# Mutating a nanobody against a DUF7668 domain-containing protein

The target is a DUF7668 domain-containing protein: MIEDVVRQIVLLLVHGEFEKLENMKMLGPSTREEYALALQNYLRGREVLCEPPPEAFSQLEVDKTRDAKRWRVDFDLWTDRGRSDLTAQIYVEEVSPGVGHGVLYDLRVL

The starting nanobody, our first baseline: QVQLVESGGGLVQAGGSLRLSCAASGSISTSDFAGWYRQAPGKQRELVAAILGSGSIIYADSVKGRFTLSRDNAKNTVYLQMNSLKPEDTAVYYCNVGLVDDYWGQGTQVTVSS

Predicted starting complex, target first:
């Protein structure tokens, strides 16, 4: 559940599929242009986002939110230079038994 | 490579029903995304409904409660059951399978007459 949701968001993000993220209701409070700009500012044309190794998705650090309604996942993105300090902050909620939905909340250097 | 064959479109009266099918040449049960988009003349293509690899199902607000997406893994087929059709649902409907390396059907016309 959580692993699959995080992988979907991260892969769409890595491949610049912001319209698909928006259509799938996976973007948080910022516009798709703001998320794209945040990536551009970090990458500075010097690095390229890359798909993470599969084990990055199997080793998630998952925290329950204070209201216990969602999970929070901080996922470090990967570039052609390896694991980066640019972190995707993702919330996941269970929308029916065993079925999750995720939202990219923020992109931050942590 | 995955080939997608759409069927089930056509002309229907307002209030009627249609069932669209998207049969894939390969397995869609392991796909991260399978769903339907539509595009009316002069409008941007919009997502109608999708099932994600997580099992989550998403509907556009305009079709929620009227349309039902389902998947038959044995037949490698995604279905869109469209009930209570309105003239505003008139569009070419496209099947889309895959997340980033995705495939598109050729489109099937749905026309809802008043």
């Amino acid at each position: 559940m959580i692993e699959d949701v995080v992988r979907q968001i991260v892969l769409l993000l890595v491949h610049g599929e912001f319209e698909k993220l928006e259509n799938m209701k996976m973007l948080g409070p910022s516009t798709r242009e703001e998320y794209a700009l945040a990536l551009q500012n970090y990458l500075r044309g010097r690095e390229v986002l890359c798909e993470p190794p599969p084990e990055a998705f199997s080793q998630l650090e998952v925290d329950k939110t204070r209201d216990a309604k969602r999970w929070r996942v901080d996922f470090d993105l990967w570039t052609d230079r390896g694991r980066s300090d640019l972190t995707a902050q993702i919330y996941v909620e269970e929308v029916s038994p065993g079925v999750g939905h995720g939202v990219l909340y923020d992109l931050r250097v942590l | 490579q995955v080939q997608l064959v759409e069927s089930g479109g056509g002309l229907v009266q307002a209030g009627g029903s249609l069932r669209l099918s998207c049969a894939a040449s390969g397995s869609i049960s392991t796909s991260d995304f399978a769903g339907w988009y539509r595009q009316a003349p002069g409008k941007q293509r919009e997502l109608v409904a999708a099932i994600l690899g997580s099992g989550s199902i998403i509907y556009a607000d305009s079709v929620k409660g009227r349309f039902t997406l389902s998947r038959d893994n044995a037949k490698n087929t995604v279905y869109l059951q469209m009930n209570s059709l309105k003239p505003e649902d008139t569009a070419v409907y496209y099947c889309n399978v895959g997340l980033v390396d995705d495939y598109w059907g050729q489109g099937t016309q749905v026309t809802v007459s008043s």

All structures and binding verdicts here come from computation, not measurement. Residues are numbered sequentially along each chain.

## L99H

Problem: The nanobody's Leu99, in CDR3, rests against target Gln8, Leu11 and Leu12, and makes a backbone hydrogen bond to Lys20. How does histidine fare?

Solution: The mutation is predicted to impair binding, and no reliable pose emerges. A polar ring probably suits the two target leucines poorly.

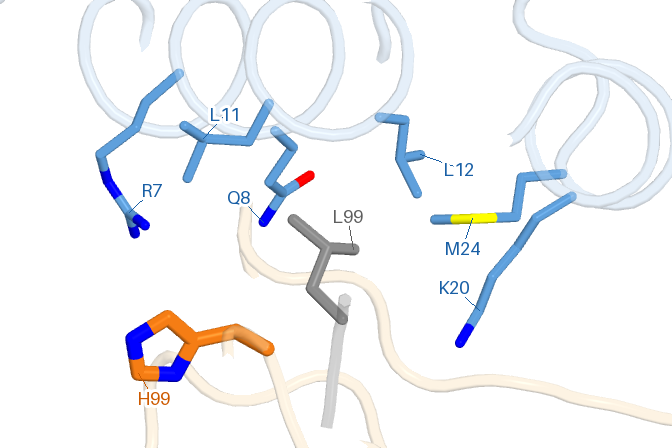
L99H overlaid on the baseline pose near target Gln8, Leu11, Leu12 and Lys20, with the old side chain gray, the new one orange and target residues blue. Throughout, dashed lines are the polar contacts of just the one model drawn; the text counts only contacts that most of the models share.

## D102V

Problem: Asp102 in CDR3 forms a salt bridge with target Lys20. What happens with valine?

Solution: The calculation disfavors this variant and cannot place it with confidence. Valine has no charge to offer the lysine, so the lost pairing is the likely cost.

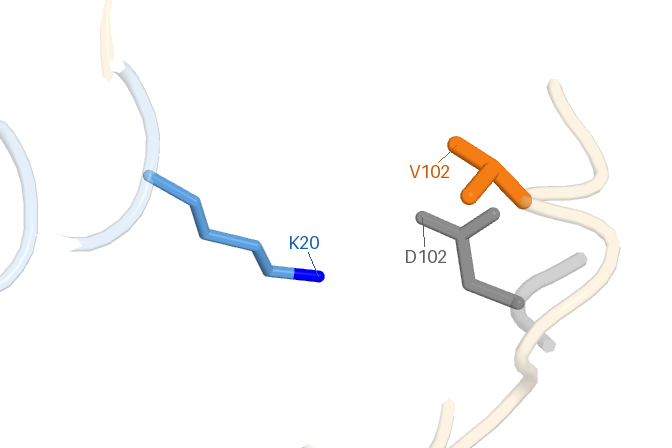
D102V overlaid on the baseline pose beside target Lys20.

## G98Y

Problem: Gly98 in CDR3 hydrogen-bonds to target Lys20 through its backbone. What does adding a tyrosine side chain do?

Solution: It is predicted to impair binding. The pose is uncertain, but a large ring may crowd the backbone's approach to the lysine.

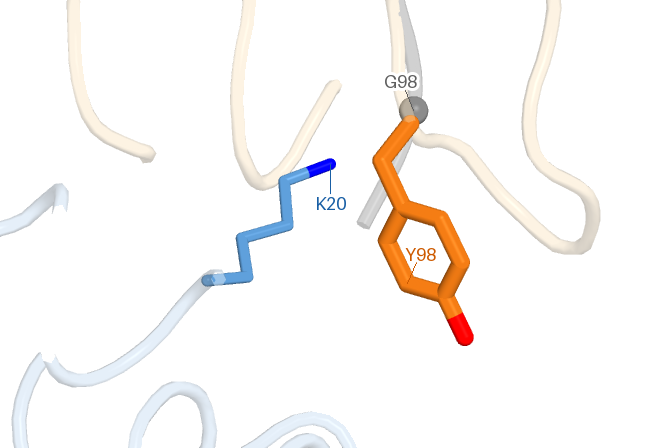
G98Y overlaid on the baseline pose beside target Lys20.

## L99V

Problem: CDR3's Leu99 touches target Gln8, Leu11 and Leu12, with its backbone bonded to Lys20. What if it shortens to valine?

Solution: The calculation favors L99V, which becomes the baseline. In a shifted pose, Val99 meets target Gln8, Leu12 and Met24. Binder Asp32 and Tyr37 gain hydrogen bonds to target Gln8 and Asn23, respectively, while binder Ile58 leaves target Met24 and binder Val100 leaves target His15. A smaller, still hydrophobic side chain may let the nanobody settle more comfortably against the helices.

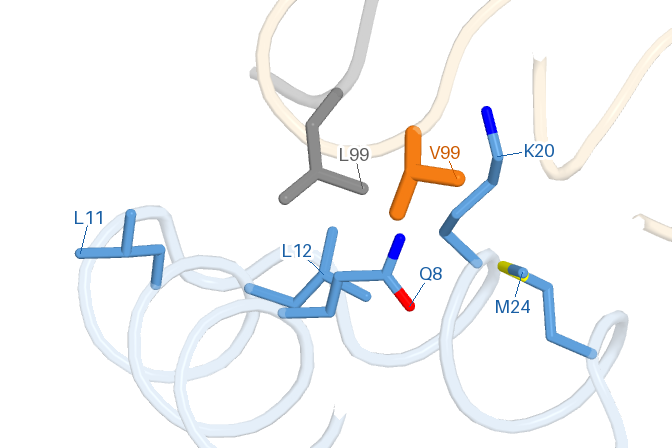
L99V among target Gln8, Leu11, Leu12, Lys20 and Met24.

## F33E

Problem: Phe33 in CDR1 lies against target Lys20 and Met24. How does glutamate compare?

Solution: This variant is disfavored by the calculation and has no dependable pose. Glutamate could in principle pair with lysine, but the ring's contact with methionine and the lysine's hydrocarbon stem probably matters more.

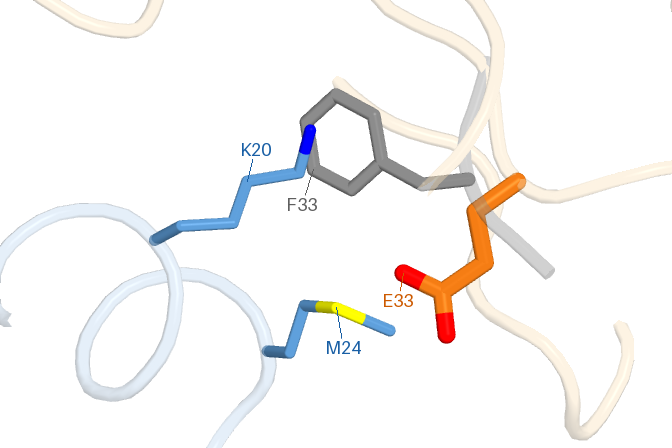
F33E overlaid on the baseline pose near target Lys20 and Met24.

## D32I

Problem: Asp32 in CDR1 now hydrogen-bonds to target Gln8. What follows from a switch to isoleucine?

Solution: Predicted binding is severely impaired, with no trustworthy pose. Isoleucine cannot make that bond, and its branching near the backbone may strain the loop, but the contacts alone do not settle the cause.

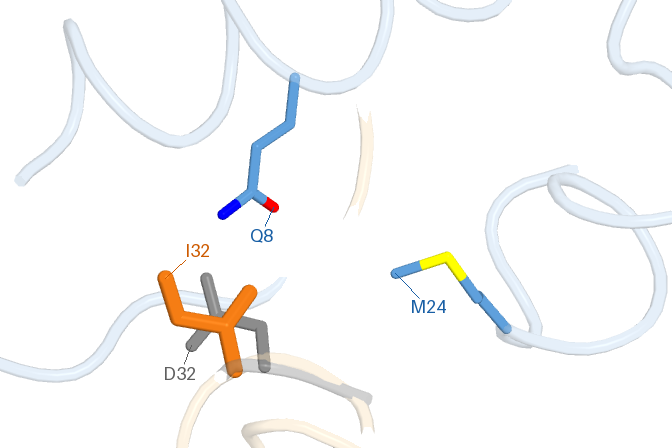
D32I with target Gln8 and Met24.

## S54R

Problem: Ser54 in CDR2 only grazes target Val95 and Val99. What does the longer arginine do?

Solution: The calculation strongly disfavors it and finds no convincing pose. There may be too little room for a long, charged side chain beside these valines.

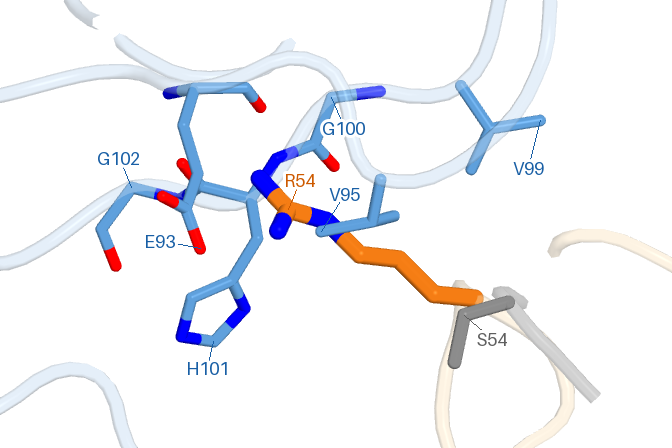
S54R overlaid on the baseline pose near target Val95, Val99, Gly100 and His101.

## I58L

Problem: Ile58 in CDR2 leans on target Lys25. Does swapping it for its isomer, leucine, matter?

Solution: I58L is predicted to impair binding greatly, and the pose is unresolved. Since size and hydrophobicity hardly change, side-chain shape is the likely issue.

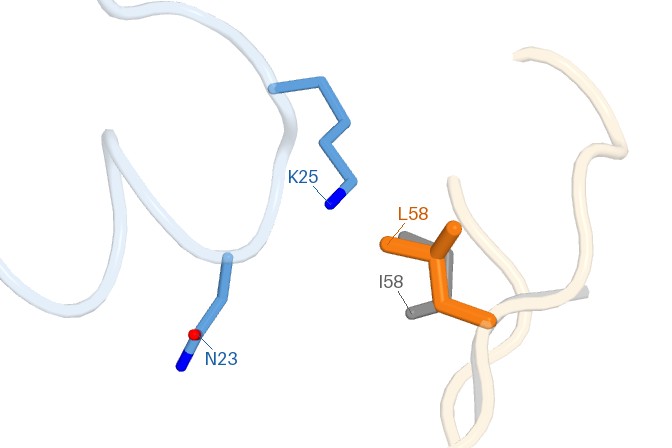
I58L overlaid on the baseline pose near target Asn23 and Lys25.

## G98K

Problem: The backbone of CDR3's Gly98 still bonds to target Lys20. How does lysine fare here?

Solution: It is heavily disfavored by the calculation, without a reliable pose. Like charges may repel, though the tyrosine result suggests that bulk, or losing glycine's flexibility, is also costly.

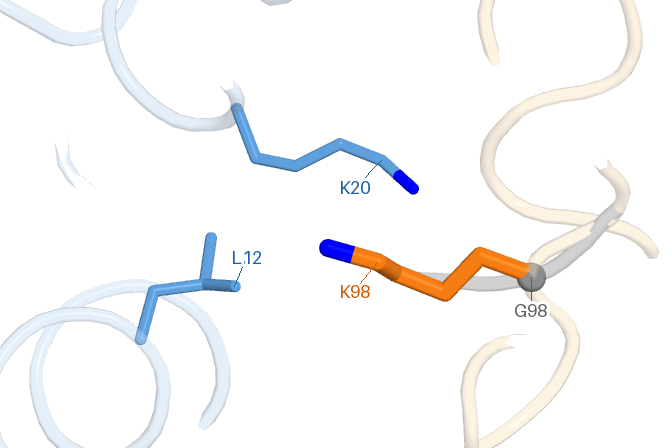
G98K overlaid on the baseline pose near target Leu12 and Lys20.

## V100N

Problem: Val100 in CDR3 sits against target Leu11 and Leu12. What is the effect of asparagine?

Solution: The mutation is predicted to impair binding sharply, leaving the nanobody's placement uncertain. An amide probably gives up water beside these leucines without gaining hydrogen bonds in return.

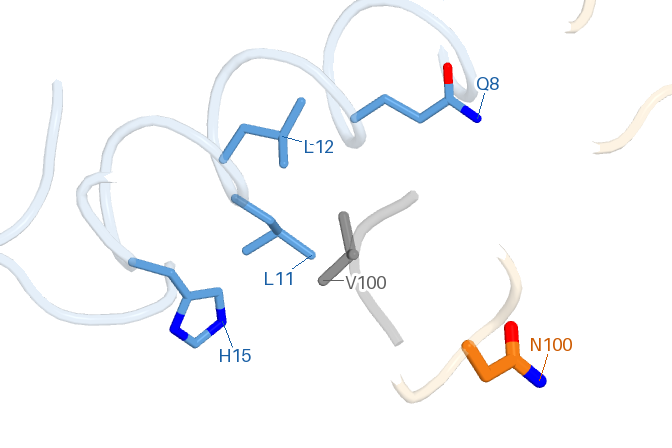
V100N overlaid on the baseline pose near target Gln8, Leu11, Leu12 and His15.

## I58G

Problem: CDR2's Ile58 contacts target Lys25. What if glycine removes the side chain altogether?

Solution: The calculation disfavors this variant. The pose shifts, and Gly58 only brushes target Met24. Binder Leu52 picks up target Gln8 and Met26, and binder Val99 reaches target Leu11. These gains apparently do not offset the losses: binder Phe33 leaves target Met24, and the hydrogen bonds from binder Asp32 and Tyr37 disappear.

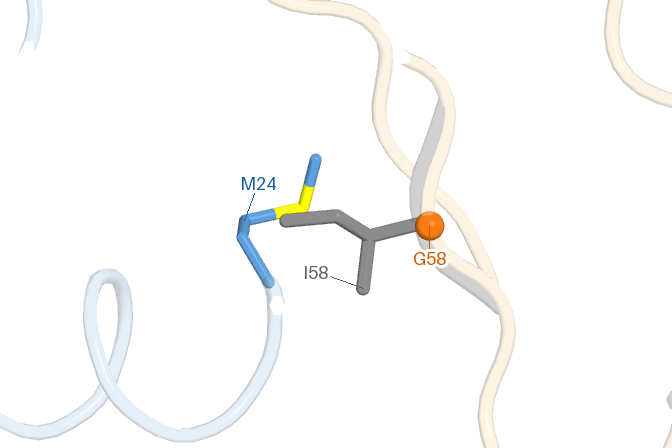
I58G near target Met24, with the old binder overlaid on the new pose.

## V100K

Problem: CDR3's Val100 touches target Leu11 and Leu12. How does lysine compare?

Solution: V100K is predicted to impair binding. In a shifted pose, Lys100 lies against target His15. CDR2 gains contacts with target Gln8 and Met26, but binder Asp32 loses its bond to Gln8, and binder Val99 leaves target Gln8 and Met24. The charge may displace CDR3 from its hydrophobic seat.

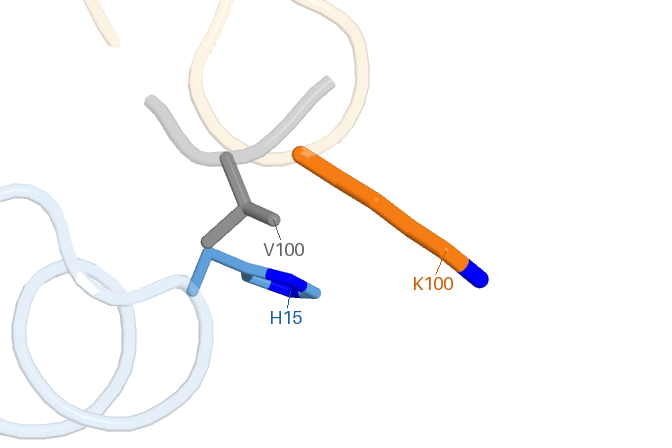
V100K near target His15, with the old binder overlaid on the new pose.

## F33Y

Problem: CDR1's Phe33 rests on target Lys20 and Met24. What difference does tyrosine's extra hydroxyl make?

Solution: The variant is strongly disfavored by the calculation, and no clear pose emerges. The ring may occupy a snug site with no room or partner for a polar tip.

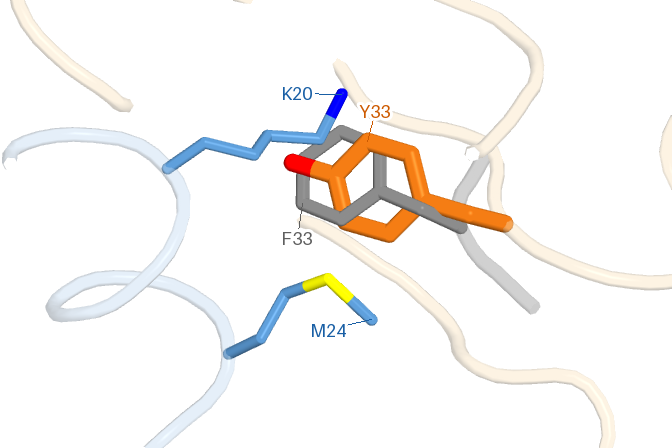
F33Y overlaid on the baseline pose near target Lys20 and Met24.

## D32Y

Problem: CDR1's Asp32 hydrogen-bonds to target Gln8. What happens with tyrosine?

Solution: D32Y is predicted to improve binding and joins L99V in the baseline. Tyr32 itself makes no consistent target contact, but the pose shifts. The backbone of binder Ser31 bonds to target Gln8, and binder Phe33 gains target Gln8 and Leu12. Hydrogen bonds are lost from binder Tyr37 to target Asn23, and from binder Asn96 and Gly98 to target Lys20.

The benefit seems indirect, perhaps through reseating CDR1. Tyrosine also gives up aspartate's hydrogen bond, so that loss alone is unlikely to explain D32I.

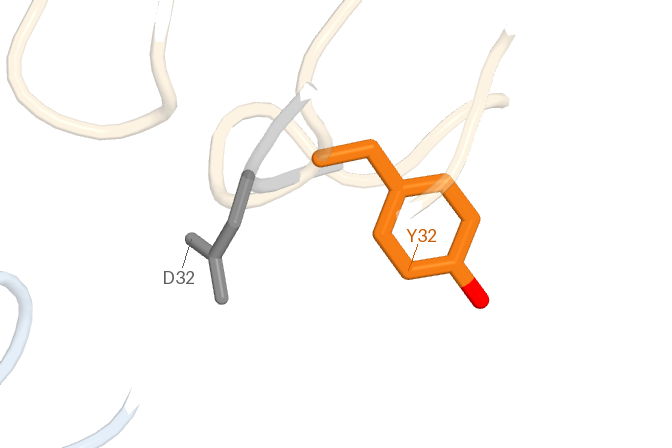
D32Y with the old binder overlaid on the new pose and no target residue close enough to draw.

## S54D

Problem: In this baseline, CDR2's Ser54 hydrogen-bonds to the backbone of target Gly100. How does aspartate fare?

Solution: The calculation disfavors it by a wide margin and yields no dependable pose. As with arginine, a larger, charged group probably fits badly so near the target's strand.

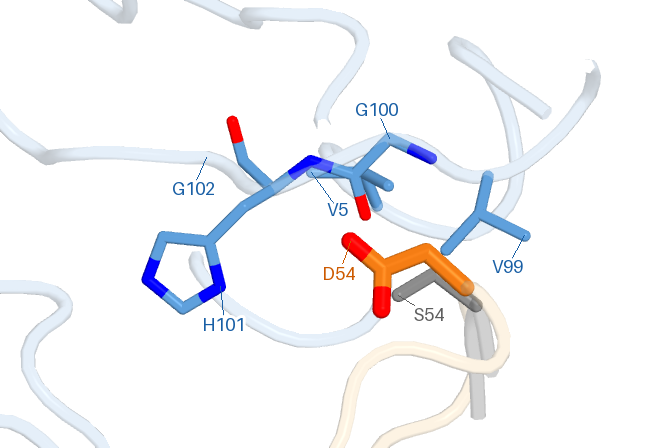
S54D overlaid on the baseline pose near target Val5, Val99, Gly100 and His101.

## V100F

Problem: CDR3's Val100 now contacts target Leu11 and His15. What does the larger phenylalanine do?

Solution: It is predicted to impair binding severely, with the pose left in doubt. Taken with asparagine and lysine, this suggests that the position needs compactness as well as hydrophobicity.

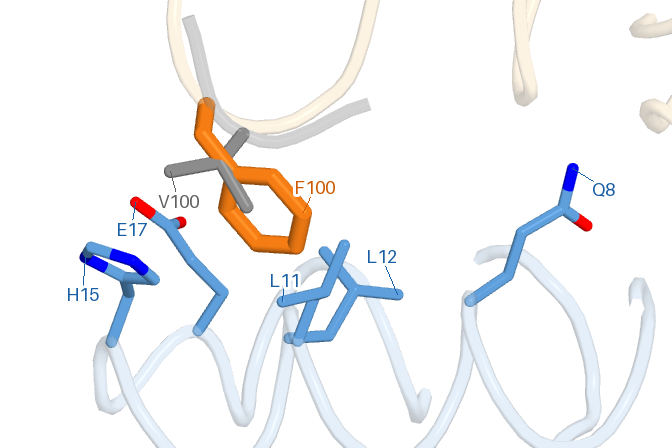
V100F overlaid on the baseline pose near target Leu11, Leu12 and His15.

## I58Q

Problem: CDR2's Ile58 now touches target Met24, Lys25 and His101. What if it becomes glutamine?

Solution: The calculation strongly disfavors I58Q and cannot position it reliably. A flexible, polar side chain probably cannot reproduce isoleucine's fit, which leucine and glycine also seem to miss.

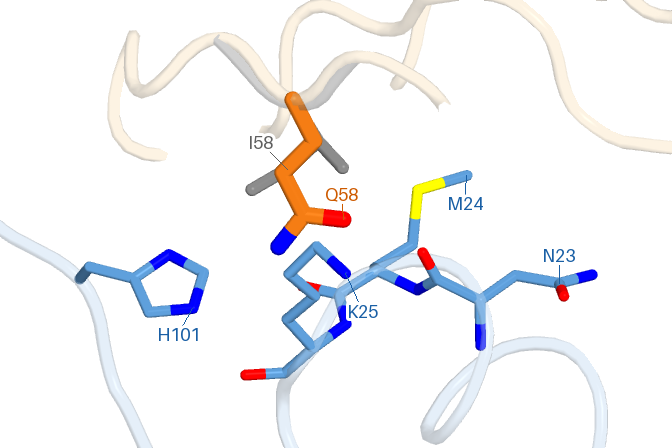
I58Q overlaid on the baseline pose near target Asn23, Met24, Lys25 and His101.

## V99N

Problem: CDR3's Val99 meets target Leu12 and makes a backbone hydrogen bond to Lys20. How does asparagine compare?

Solution: Predicted binding is greatly impaired, and no credible pose appears. As with histidine, polarity beside the target's leucines is the likely trouble.

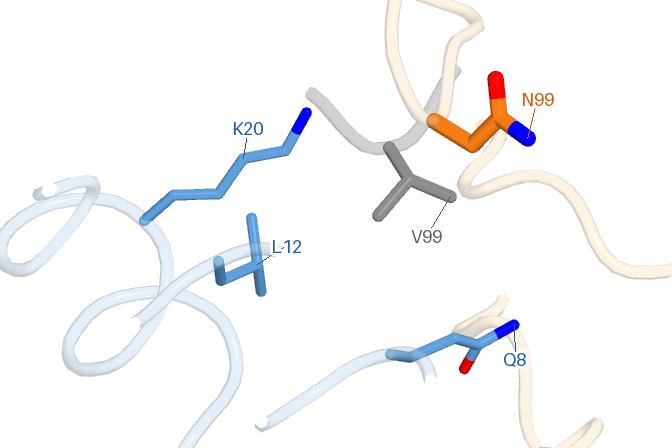
V99N overlaid on the baseline pose near target Gln8, Leu12 and Lys20.

## S54G

Problem: CDR2's Ser54 bonds to the backbone of target Gly100. What happens when glycine takes its place?

Solution: S54G is predicted to improve binding greatly and enters the baseline. Gly54 bonds to target Gly100, backbone to backbone. Binder Thr30 and Ser31 gain hydrogen bonds to target Asp4, and the backbone of binder Gly53 gains one to target Gln8. Removing the side chain probably lets CDR2 nestle closer, which also fits the arginine and aspartate results.

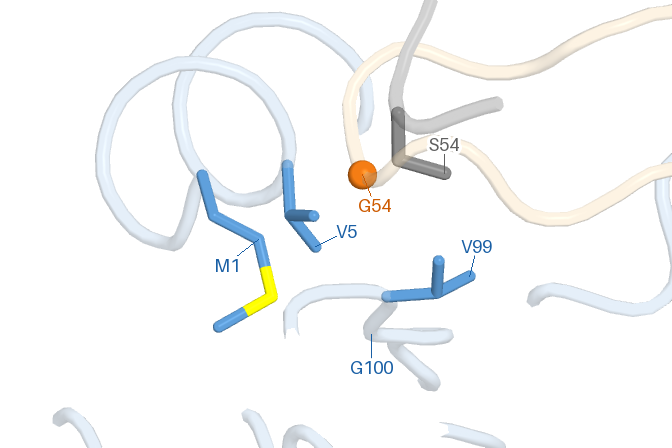
S54G with target Met1, Val5, Val99 and Gly100.

## D32Y/S54G/L99V

The best design overall carries D32Y/S54G/L99V. The calculation strongly favors it over the starting nanobody and models its interface with confidence.

Its sequence is: QVQLVESGGGLVQAGGSLRLSCAASGSISTSYFAGWYRQAPGKQRELVAAILGGGSIIYADSVKGRFTLSRDNAKNTVYLQMNSLKPEDTAVYYCNVGVVDDYWGQGTQVTVSS

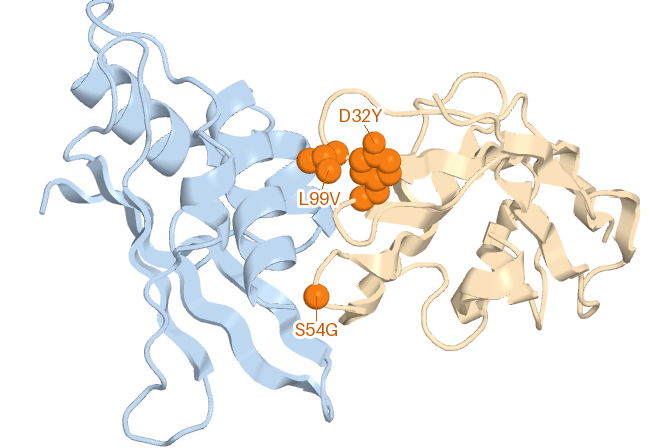
The final complex, with the target pale blue, the binder pale orange and the D32Y/S54G/L99V positions as orange spheres.

## What this target wants from a binder

The predictions favor closely fitted hydrophobic side chains over the target's Leu11, Leu12, Met24 and Met26. On the binder, that means phenylalanine at 33, isoleucine at 58 and compact valines at 99 and 100. Binder Leu47, Ala50 and Leu52 also touch target Met24, though no variant tests them.

Around this core, the favored design pairs binder Asp102 with target Lys20, and binder Thr30 and Ser31 with target Asp4. Glycine is preferred at binder position 54, where the two backbones meet, and over tyrosine or lysine at 98. Tyrosine is favored at 32, apparently for its effect on its neighbors.

The predictions argue against polar or charged replacements at binder positions 33, 58, 99 and 100, against added bulk at 54, 98 and 100, and against isoleucine at 32 or losing the charge at 102. Even conservative swaps deserve caution, since F33Y and I58L are both predicted to impair binding greatly.